# Fitting a small binder to the helices of a bacterial peptidase

A helical surface built from alanines and lysines poses an awkward chemical problem. Alanine offers little more than a methyl group to grip, while lysine is two things at once, a greasy stalk and a charged tip. A binder has to cover shallow nonpolar ground while accommodating the charges around it. Our target, a bacterial protein containing a peptidase M15B domain, presents just such a surface.

The target sequence: MARIDTLEVSMKKKVAALLIAAEAATKVRWVVTAGRRTMAEQEAIYAQGRTAPGKVVSNARPGSSAHNYGLAADLAPLKKNGSIWWEAPRKIWQQMADEAVKLGLTSGFYFKTIFDAPHVEDPAWRQQQALWKAGQVHVA

The starting binder, a 64-residue miniprotein: MDYKEIYDKDNFAIILIKMKDKYLIAVLQFDKKGNLVYAKGYIVKEEEVEEKIKELIEKVKKLQ

Computed backbone of the complex, before any changes:
């Protein structure tokens, strides 16, 4: 299953449009490198470098990541050969971020605390988090 | 916001996005499991938007 297909329907539409808009703006192709992350997946990632071996890779506990609600995705530009262009200039990442903002998303490029250029999220995830904490919605 | 969802029916979505002095129209198709199987963008001038949308909706309806 492609990572975009793990997203909530409303987010899937926005991310699909974002892939097209980012390509139009930057003249390179983009892909989704991460989509939904279950509560169990989030717990395992949070445990790395704490109660499990490895490096610390997330400061978010289960329920504290927009990815847990299918309302976040990570995107990356591609090189011509199809591999991910992680070292793309900052301007390339910013152009994708600006297209995400036009679609009503929040971009990790503009996070004031931790810069996260690939990351986009629908701010509605905070409302879903509140409902989940209150026991009013199920989140896998 | 600089976007509008102008069609959402029968596993198709059409989204209009404003890009400076032009518009991007994204046509998306999903399969019956909800997986994205087609995506294409059209860049048009503002005065062409209405006609292009009508054309794309008619094409989508013919695929139904």
């Amino acid at each position: 299953m492609a990572r975009i297909d793990t997203l909530e329907v409303s987010m899937k539409k926005k991310v699909a449009a974002l892939l097209i808009a980012a390509e139009a703006a930057t003249k390179v192709r983009w892909v989704v490198t991460a989509g939904r992350r279950t509560m169990a997946e989030q717990e395992a990632i949070y445990a790395q470098g704490r109660t499990a071996p490895g490096k610390v890779v997330s400061n978010a506990r289960p329920g504290s990541s927009a990815h847990n609600y299918g309302l976040a995705a990570d995107l990356a530009p591609l090189k011509k050969n199809g591999s991910i262009w992680w070292e793309a200039p900052r301007k390339i990442w910013q152009q994708m971020a600006d297209e995400a903002v036009k679609l009503g998303l929040t971009s990790g490029f503009y996070f004031k605390t931790i810069f996260d250029a690939p990351h986009v999220e629908d701010p509605a995830w905070r409302q879903q988090q509140a409902l989940w904490k209150a026991g009013q919605v199920h989140v896998a | 916001m600089d976007y509008k969802e102008i069609y959402d029916k029968d596993n198709f979505a059409i989204i209009l996005i404003k890009m400076k002095d032009k518009y991007l129209i994204a046509v998306l198709q999903f399969d019956k499991k909800g997986n994205l199987v087609y995506a294409k963008g059209y860049i048009v001038k503002e005065e062409e938007v209405e006609e292009k949308i009508k054309e794309l909706i008619e094409k989508v309806k013919k695929l139904q």

Every structure and outcome described here comes from computation, with nothing measured in the lab.

The binder lays three strands and their adjoining loops against the target's helices, reaching from target D5, along the stretch from K12 to A25, to K102 and L103. Each step makes one replacement in the working design, the best version so far, and is compared with it.

Step 1. D2L replaces an aspartate in the loop at the binder's N-terminus, where it rests against target K102. Predicted affinity is higher, and the replacement enters the working design. Leucine lies against the same lysine, and binder K18 gains a backbone hydrogen bond to it. An acid beside a lysine looks like a natural pair, but the aspartate makes no salt bridge in the model. The lysine's hydrocarbon stalk is probably what this position sees, and leucine suits it better.

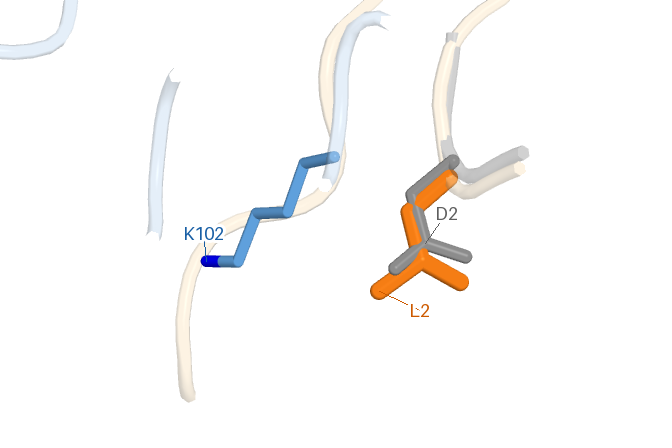
D2L beside target K102, with the old side chain in gray, the new one in orange and the target in blue. Throughout, dashed lines are the polar contacts of just the one model drawn; a bond that most other predictions lack is treated as absent in the text.

Step 2. L36G removes the side chain of a binder loop residue that touches target A16 and forms a backbone hydrogen bond with target D5. The result is a large predicted loss, so leucine stays. The model gives no trustworthy placement for the variant, leaving no new contacts to read. Glycine could in principle make the same backbone bond, so the likely costs are the missing nonpolar contact and a floppier loop.

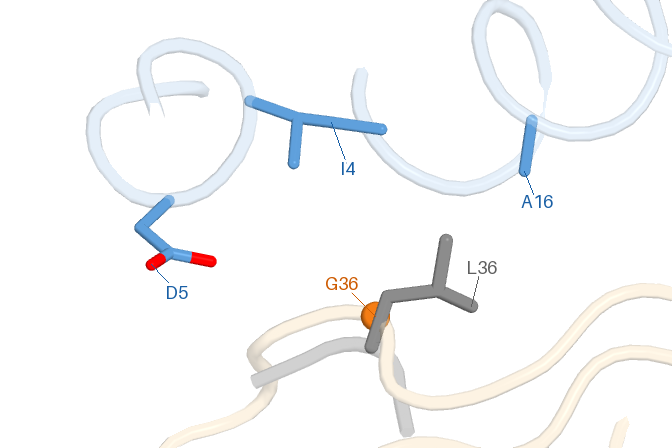
L36G, shown with target I4, D5 and A16.

Step 3. G34D adds an acidic side chain in the same loop, where the glycine's backbone hydrogen bonds to target K12. This design ranks far lower and is set aside. The bond to K12 survives and binder Y3 picks up target K14, but the bond from binder K18 to target K102 disappears. The local contacts do not explain so large a drop. Glycine can adopt backbone angles that strain other residues, and this loop may depend on that.

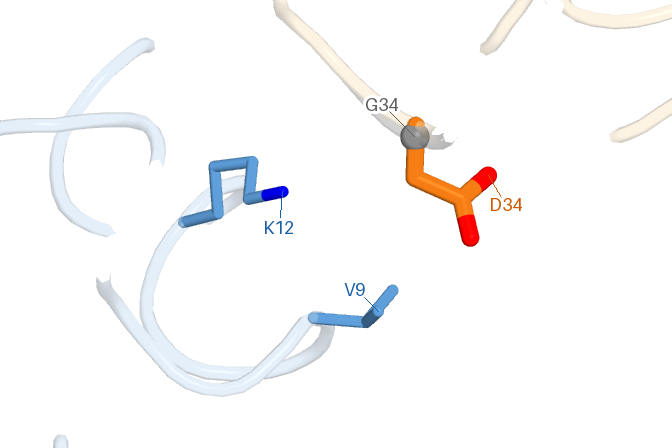
G34D near target V9 and K12.

Step 4. L28S puts a small polar residue on the binder's third strand, where leucine sits against target K13 and A16. The ranking is essentially unchanged, and the working design keeps leucine. Serine only grazes A16. Binder E5 loses its salt bridge to target K13, I15 loses its contact with that lysine, and G34 loses its hydrogen bond. Meanwhile, binder D8, I15 and A26 gain packing against target K13, A17 and I20, respectively. The interface seems to resettle, with gains offsetting losses.

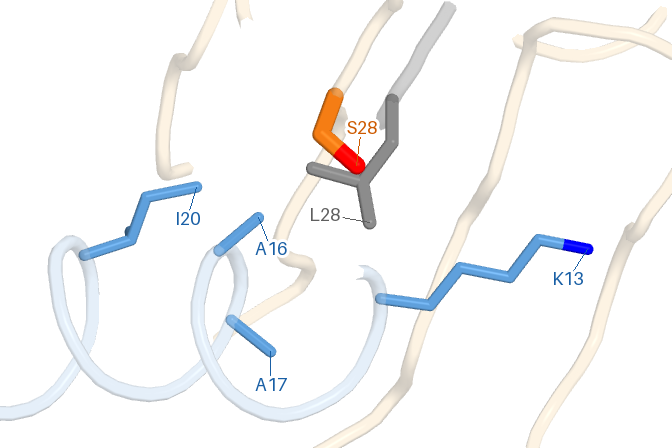
L28S facing target K13, A16, A17 and I20.

Step 5. L2W swaps the binder's leucine against target K102 for the largest aromatic side chain. The variant is expected to be a weaker binder, and leucine remains. Tryptophan still touches K102 but finds no additional partner. Taken with the aspartate, this suggests that a moderately sized, flexible nonpolar group fits the lysine's stalk best.

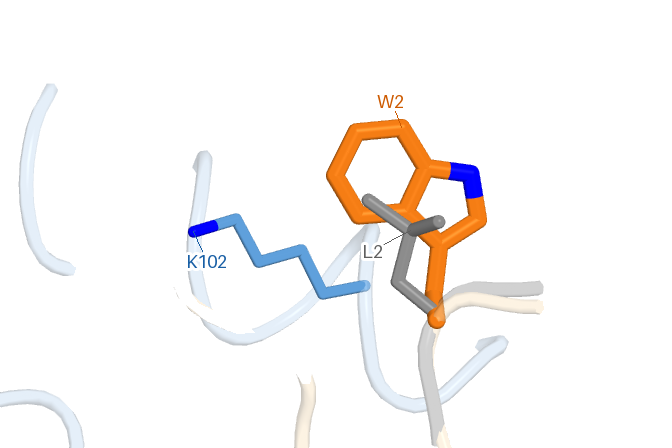
L2W next to target K102.

Step 6. M19F changes a methionine on the binder's second strand that covers target A24 and A25. The replacement is predicted to boost binding and is carried forward alongside D2L. Phenylalanine keeps both alanines and extends to target E99, while binder Y3 gains a contact with target K14. A flat, rigid ring plausibly covers this shallow patch more fully than a thin, flexible methionine does.

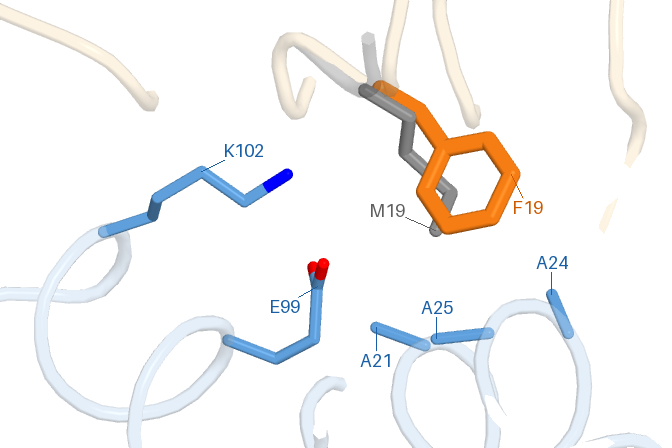
M19F among target A21, A24, A25, E99 and K102.

Step 7. E5L replaces a glutamate on the binder's first strand that forms a salt bridge with target K13. Predicted affinity is much lower, so the glutamate is retained. Leucine makes no lasting contact with the target. Unlike position 2, this one appears to face a lysine's charged tip, to which leucine offers nothing. The bridge may not be the whole explanation, since it also vanishes in step 4 with no net penalty.

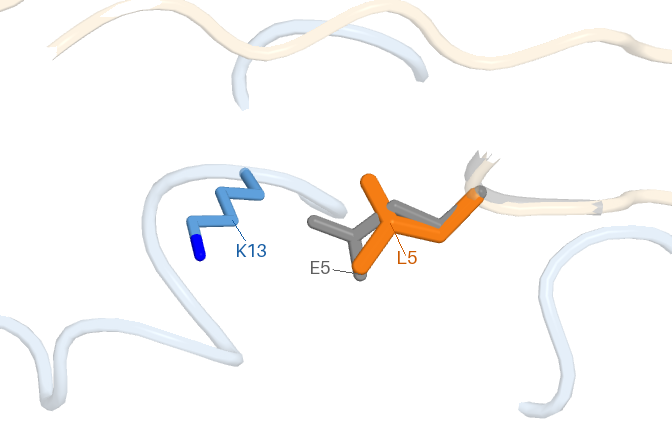
E5L opposite target K13.

Step 8. F19N puts a short amide in place of the binder's ring over target A24, A25 and E99. A large predicted loss follows, and the replacement is dropped. Asparagine gives up all three contacts and forms a hydrogen bond with target K102, while binder K18 loses its own bond to that residue. One new polar contact seems poor compensation for uncovering the alanines.

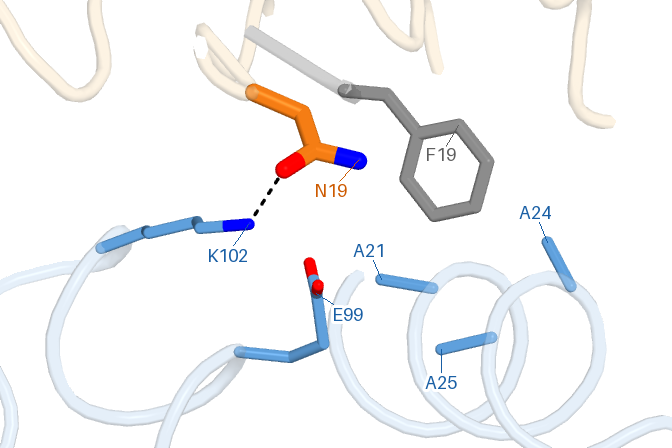
F19N with target A21, A24, A25, E99 and K102.

Step 9. F19H exchanges the same phenylalanine, on target A24, A25 and E99, for a smaller ring containing nitrogen. It ranks far below the working design, which keeps phenylalanine. Histidine still lies on both alanines but no longer reaches E99. Methionine misses E99 too, so reach is probably only part of the story. Histidine's polar nitrogens would have to shed water to sit on methyl groups that cannot hydrogen bond with them.

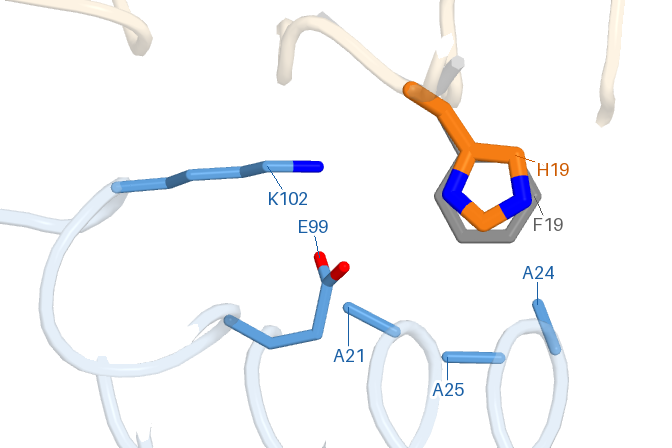
F19H beside target A21, A24, A25, E99 and K102.

Step 10. L28N replaces the binder's leucine on target K13 and A16 with a polar residue of similar size. Predicted affinity stays about level, and leucine is kept. Asparagine holds on to A16 alone. Binder D8, I15 and A26 gain the same contacts as in step 4, while the E5 salt bridge, the G34 hydrogen bond and the contact of binder N35 with target D5 are lost. With two polar residues tolerated, position 28 looks like a place where neighbors can compensate.

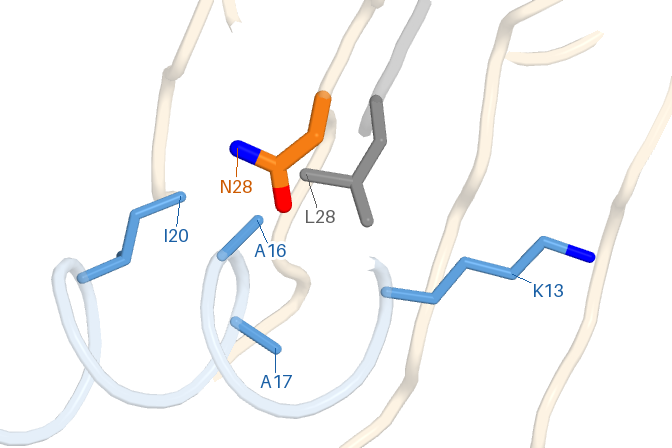
L28N facing target K13, A16, A17 and I20.

Step 11. K18R changes a residue on the binder's second strand whose backbone hydrogen bonds to target K102. The variant ranks neither higher nor lower to any real degree, and lysine stays. Arginine preserves both the bond and the positive charge. Because the interaction uses the binder's backbone, a similar side chain probably makes little difference.

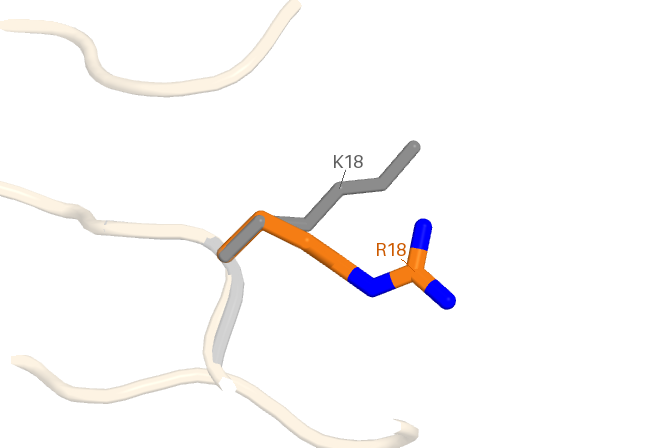
K18R, with no target residue near enough to be drawn.

Step 12. A13S adds a hydroxyl to a second-strand binder alanine that touches target K13. There is no clear predicted gain or loss, so alanine remains. Serine keeps the contact and adds no hydrogen bond to the target. It is apparently small enough to fit in the same space.

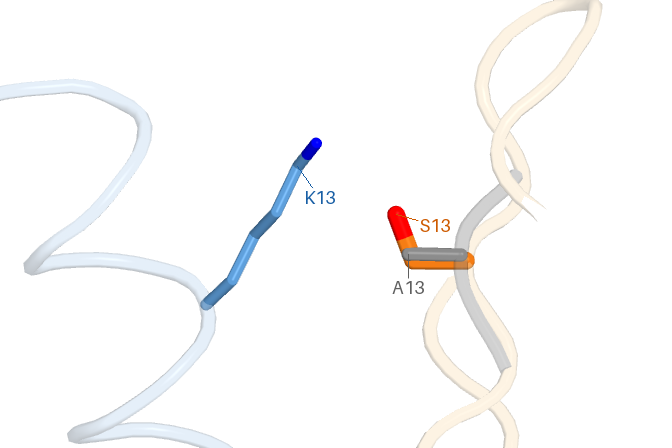
A13S against target K13.

Step 13. F19R brings a long, positively charged side chain to the position where the binder's phenylalanine touches target A24, A25 and E99. It is predicted to diminish binding sharply and is not adopted. Yet arginine lies on both alanines, forms a salt bridge with E99 and hydrogen bonds to the backbone of target A21, though binder K18 loses its bond to target K102. As with asparagine and histidine, the likely trouble is a polar group on a largely nonpolar patch. More kinds of contact need not make a better design.

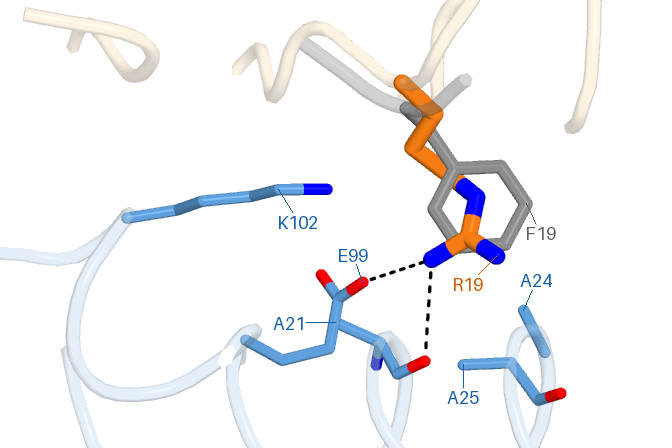
F19R among target A21, A24, A25, E99 and K102.

Step 14. F30W enlarges a ring on the binder's third strand that lies against target K12 and K13. The design ranks lower, and phenylalanine is retained. Tryptophan touches both lysines, and binder A39 gains a contact with target I20, but binder A13 loses its contact with target K13. The extra bulk may shift the sheet away from its better fit.

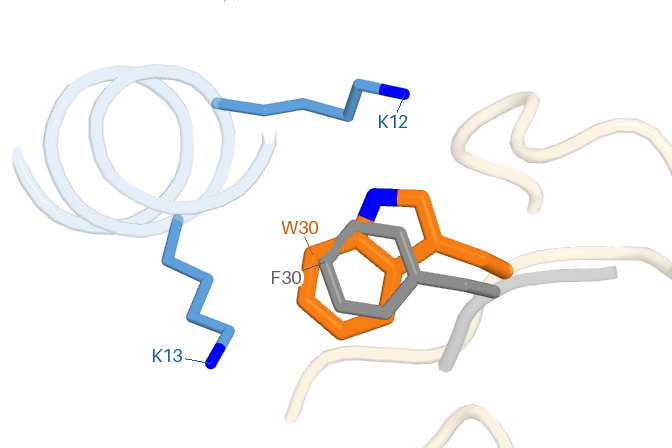
F30W alongside target K12 and K13.

Step 15. I15L moves the branch point of a second-strand binder side chain that rests on target K13. Predicted affinity hardly moves, and the working design keeps isoleucine. Leucine only brushes target K13 and A17. This suggests that close packing at position 15 contributes little, at least between two such similar residues.

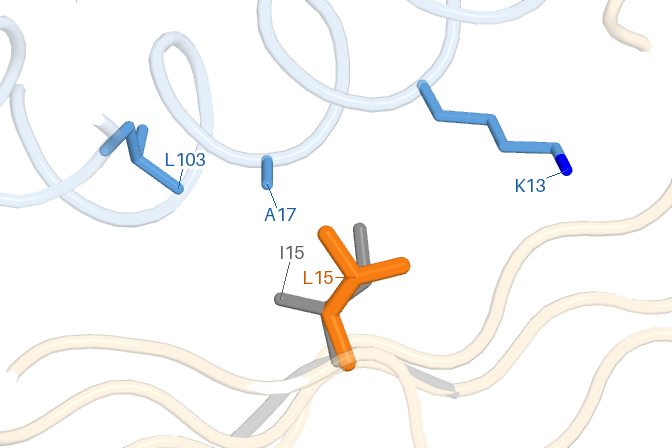
I15L near target K13, A17 and L103.

Step 16. Y3L replaces a tyrosine on the binder's first strand that spans target K14 and L103. The variant is expected to be a much weaker binder, so tyrosine stays. Leucine reaches only L103. Binder K18 also loses its bond to target K102, and binder A26 comes away from target A17. The long aromatic side chain probably helps seat the whole sheet, although this replacement cannot separate the ring's role from the hydroxyl's.

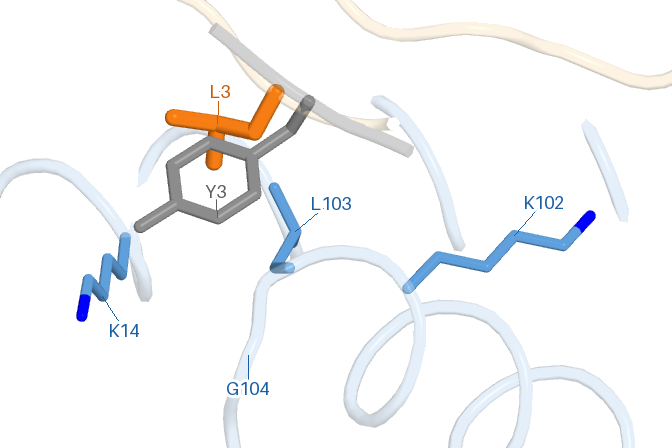
Y3L with target K14, K102, L103 and G104.

Step 17. V60A trims a valine in the binder's helix that has no persistent contact with the target. The ranking is about the same, and valine is kept. Alanine also stays clear of the target, consistent with a position outside the interface. Binder Y3 loses its contact with target K14, which hints that this contact alone does not explain the outcome of step 16.

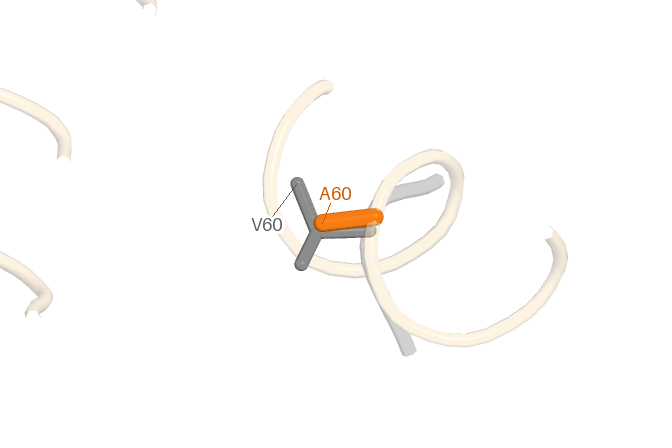
V60A, with no target residue within drawing range.

The best design overall is the one from step 6, carrying D2L and M19F. It ranks far higher than the starting binder, and its interface is predicted with confidence.

The final sequence: MLYKEIYDKDNFAIILIKFKDKYLIAVLQFDKKGNLVYAKGYIVKEEEVEEKIKELIEKVKKLQ

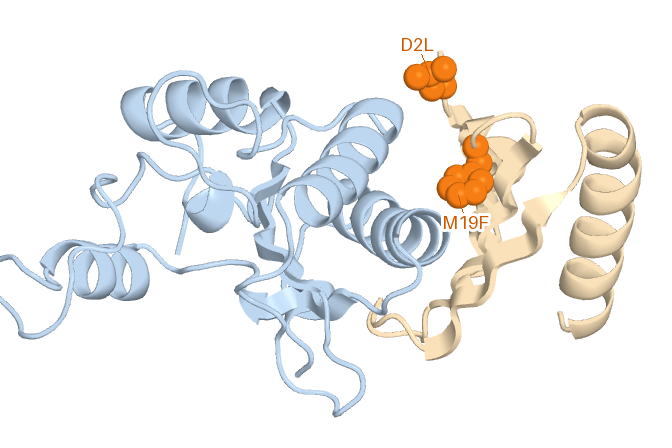
The final complex, with the target in pale blue, the binder in pale orange and the side chains that differ from the start as orange spheres.

So what does this target want? The predictions favor nonpolar coverage of carefully chosen size. Phenylalanine at binder position 19 covers target A24 and A25, and leucine at position 2 lies along target K102. Binder Y3 is favored over leucine beside target L103, and F30 over tryptophan against target K12 and K13. Binder I17, L24 and A26 complete the modelled nonpolar face, though no step tests them.

The predictions also favor keeping an acid at binder position 5, where it joins D8 in pairing with target K13, and preserving G34 and L36 in the loop that hydrogen bonds to target K12 and D5. Binder positions 13, 15, 18, 28 and 60 tolerate the replacements tried without a predicted gain. The things to avoid are polar or charged groups at position 19, tryptophan at 2 or 30, and the assumption that any nearby lysine calls for an acid. On this surface, the choice appears to depend on whether a binder residue meets the stalk or the tip.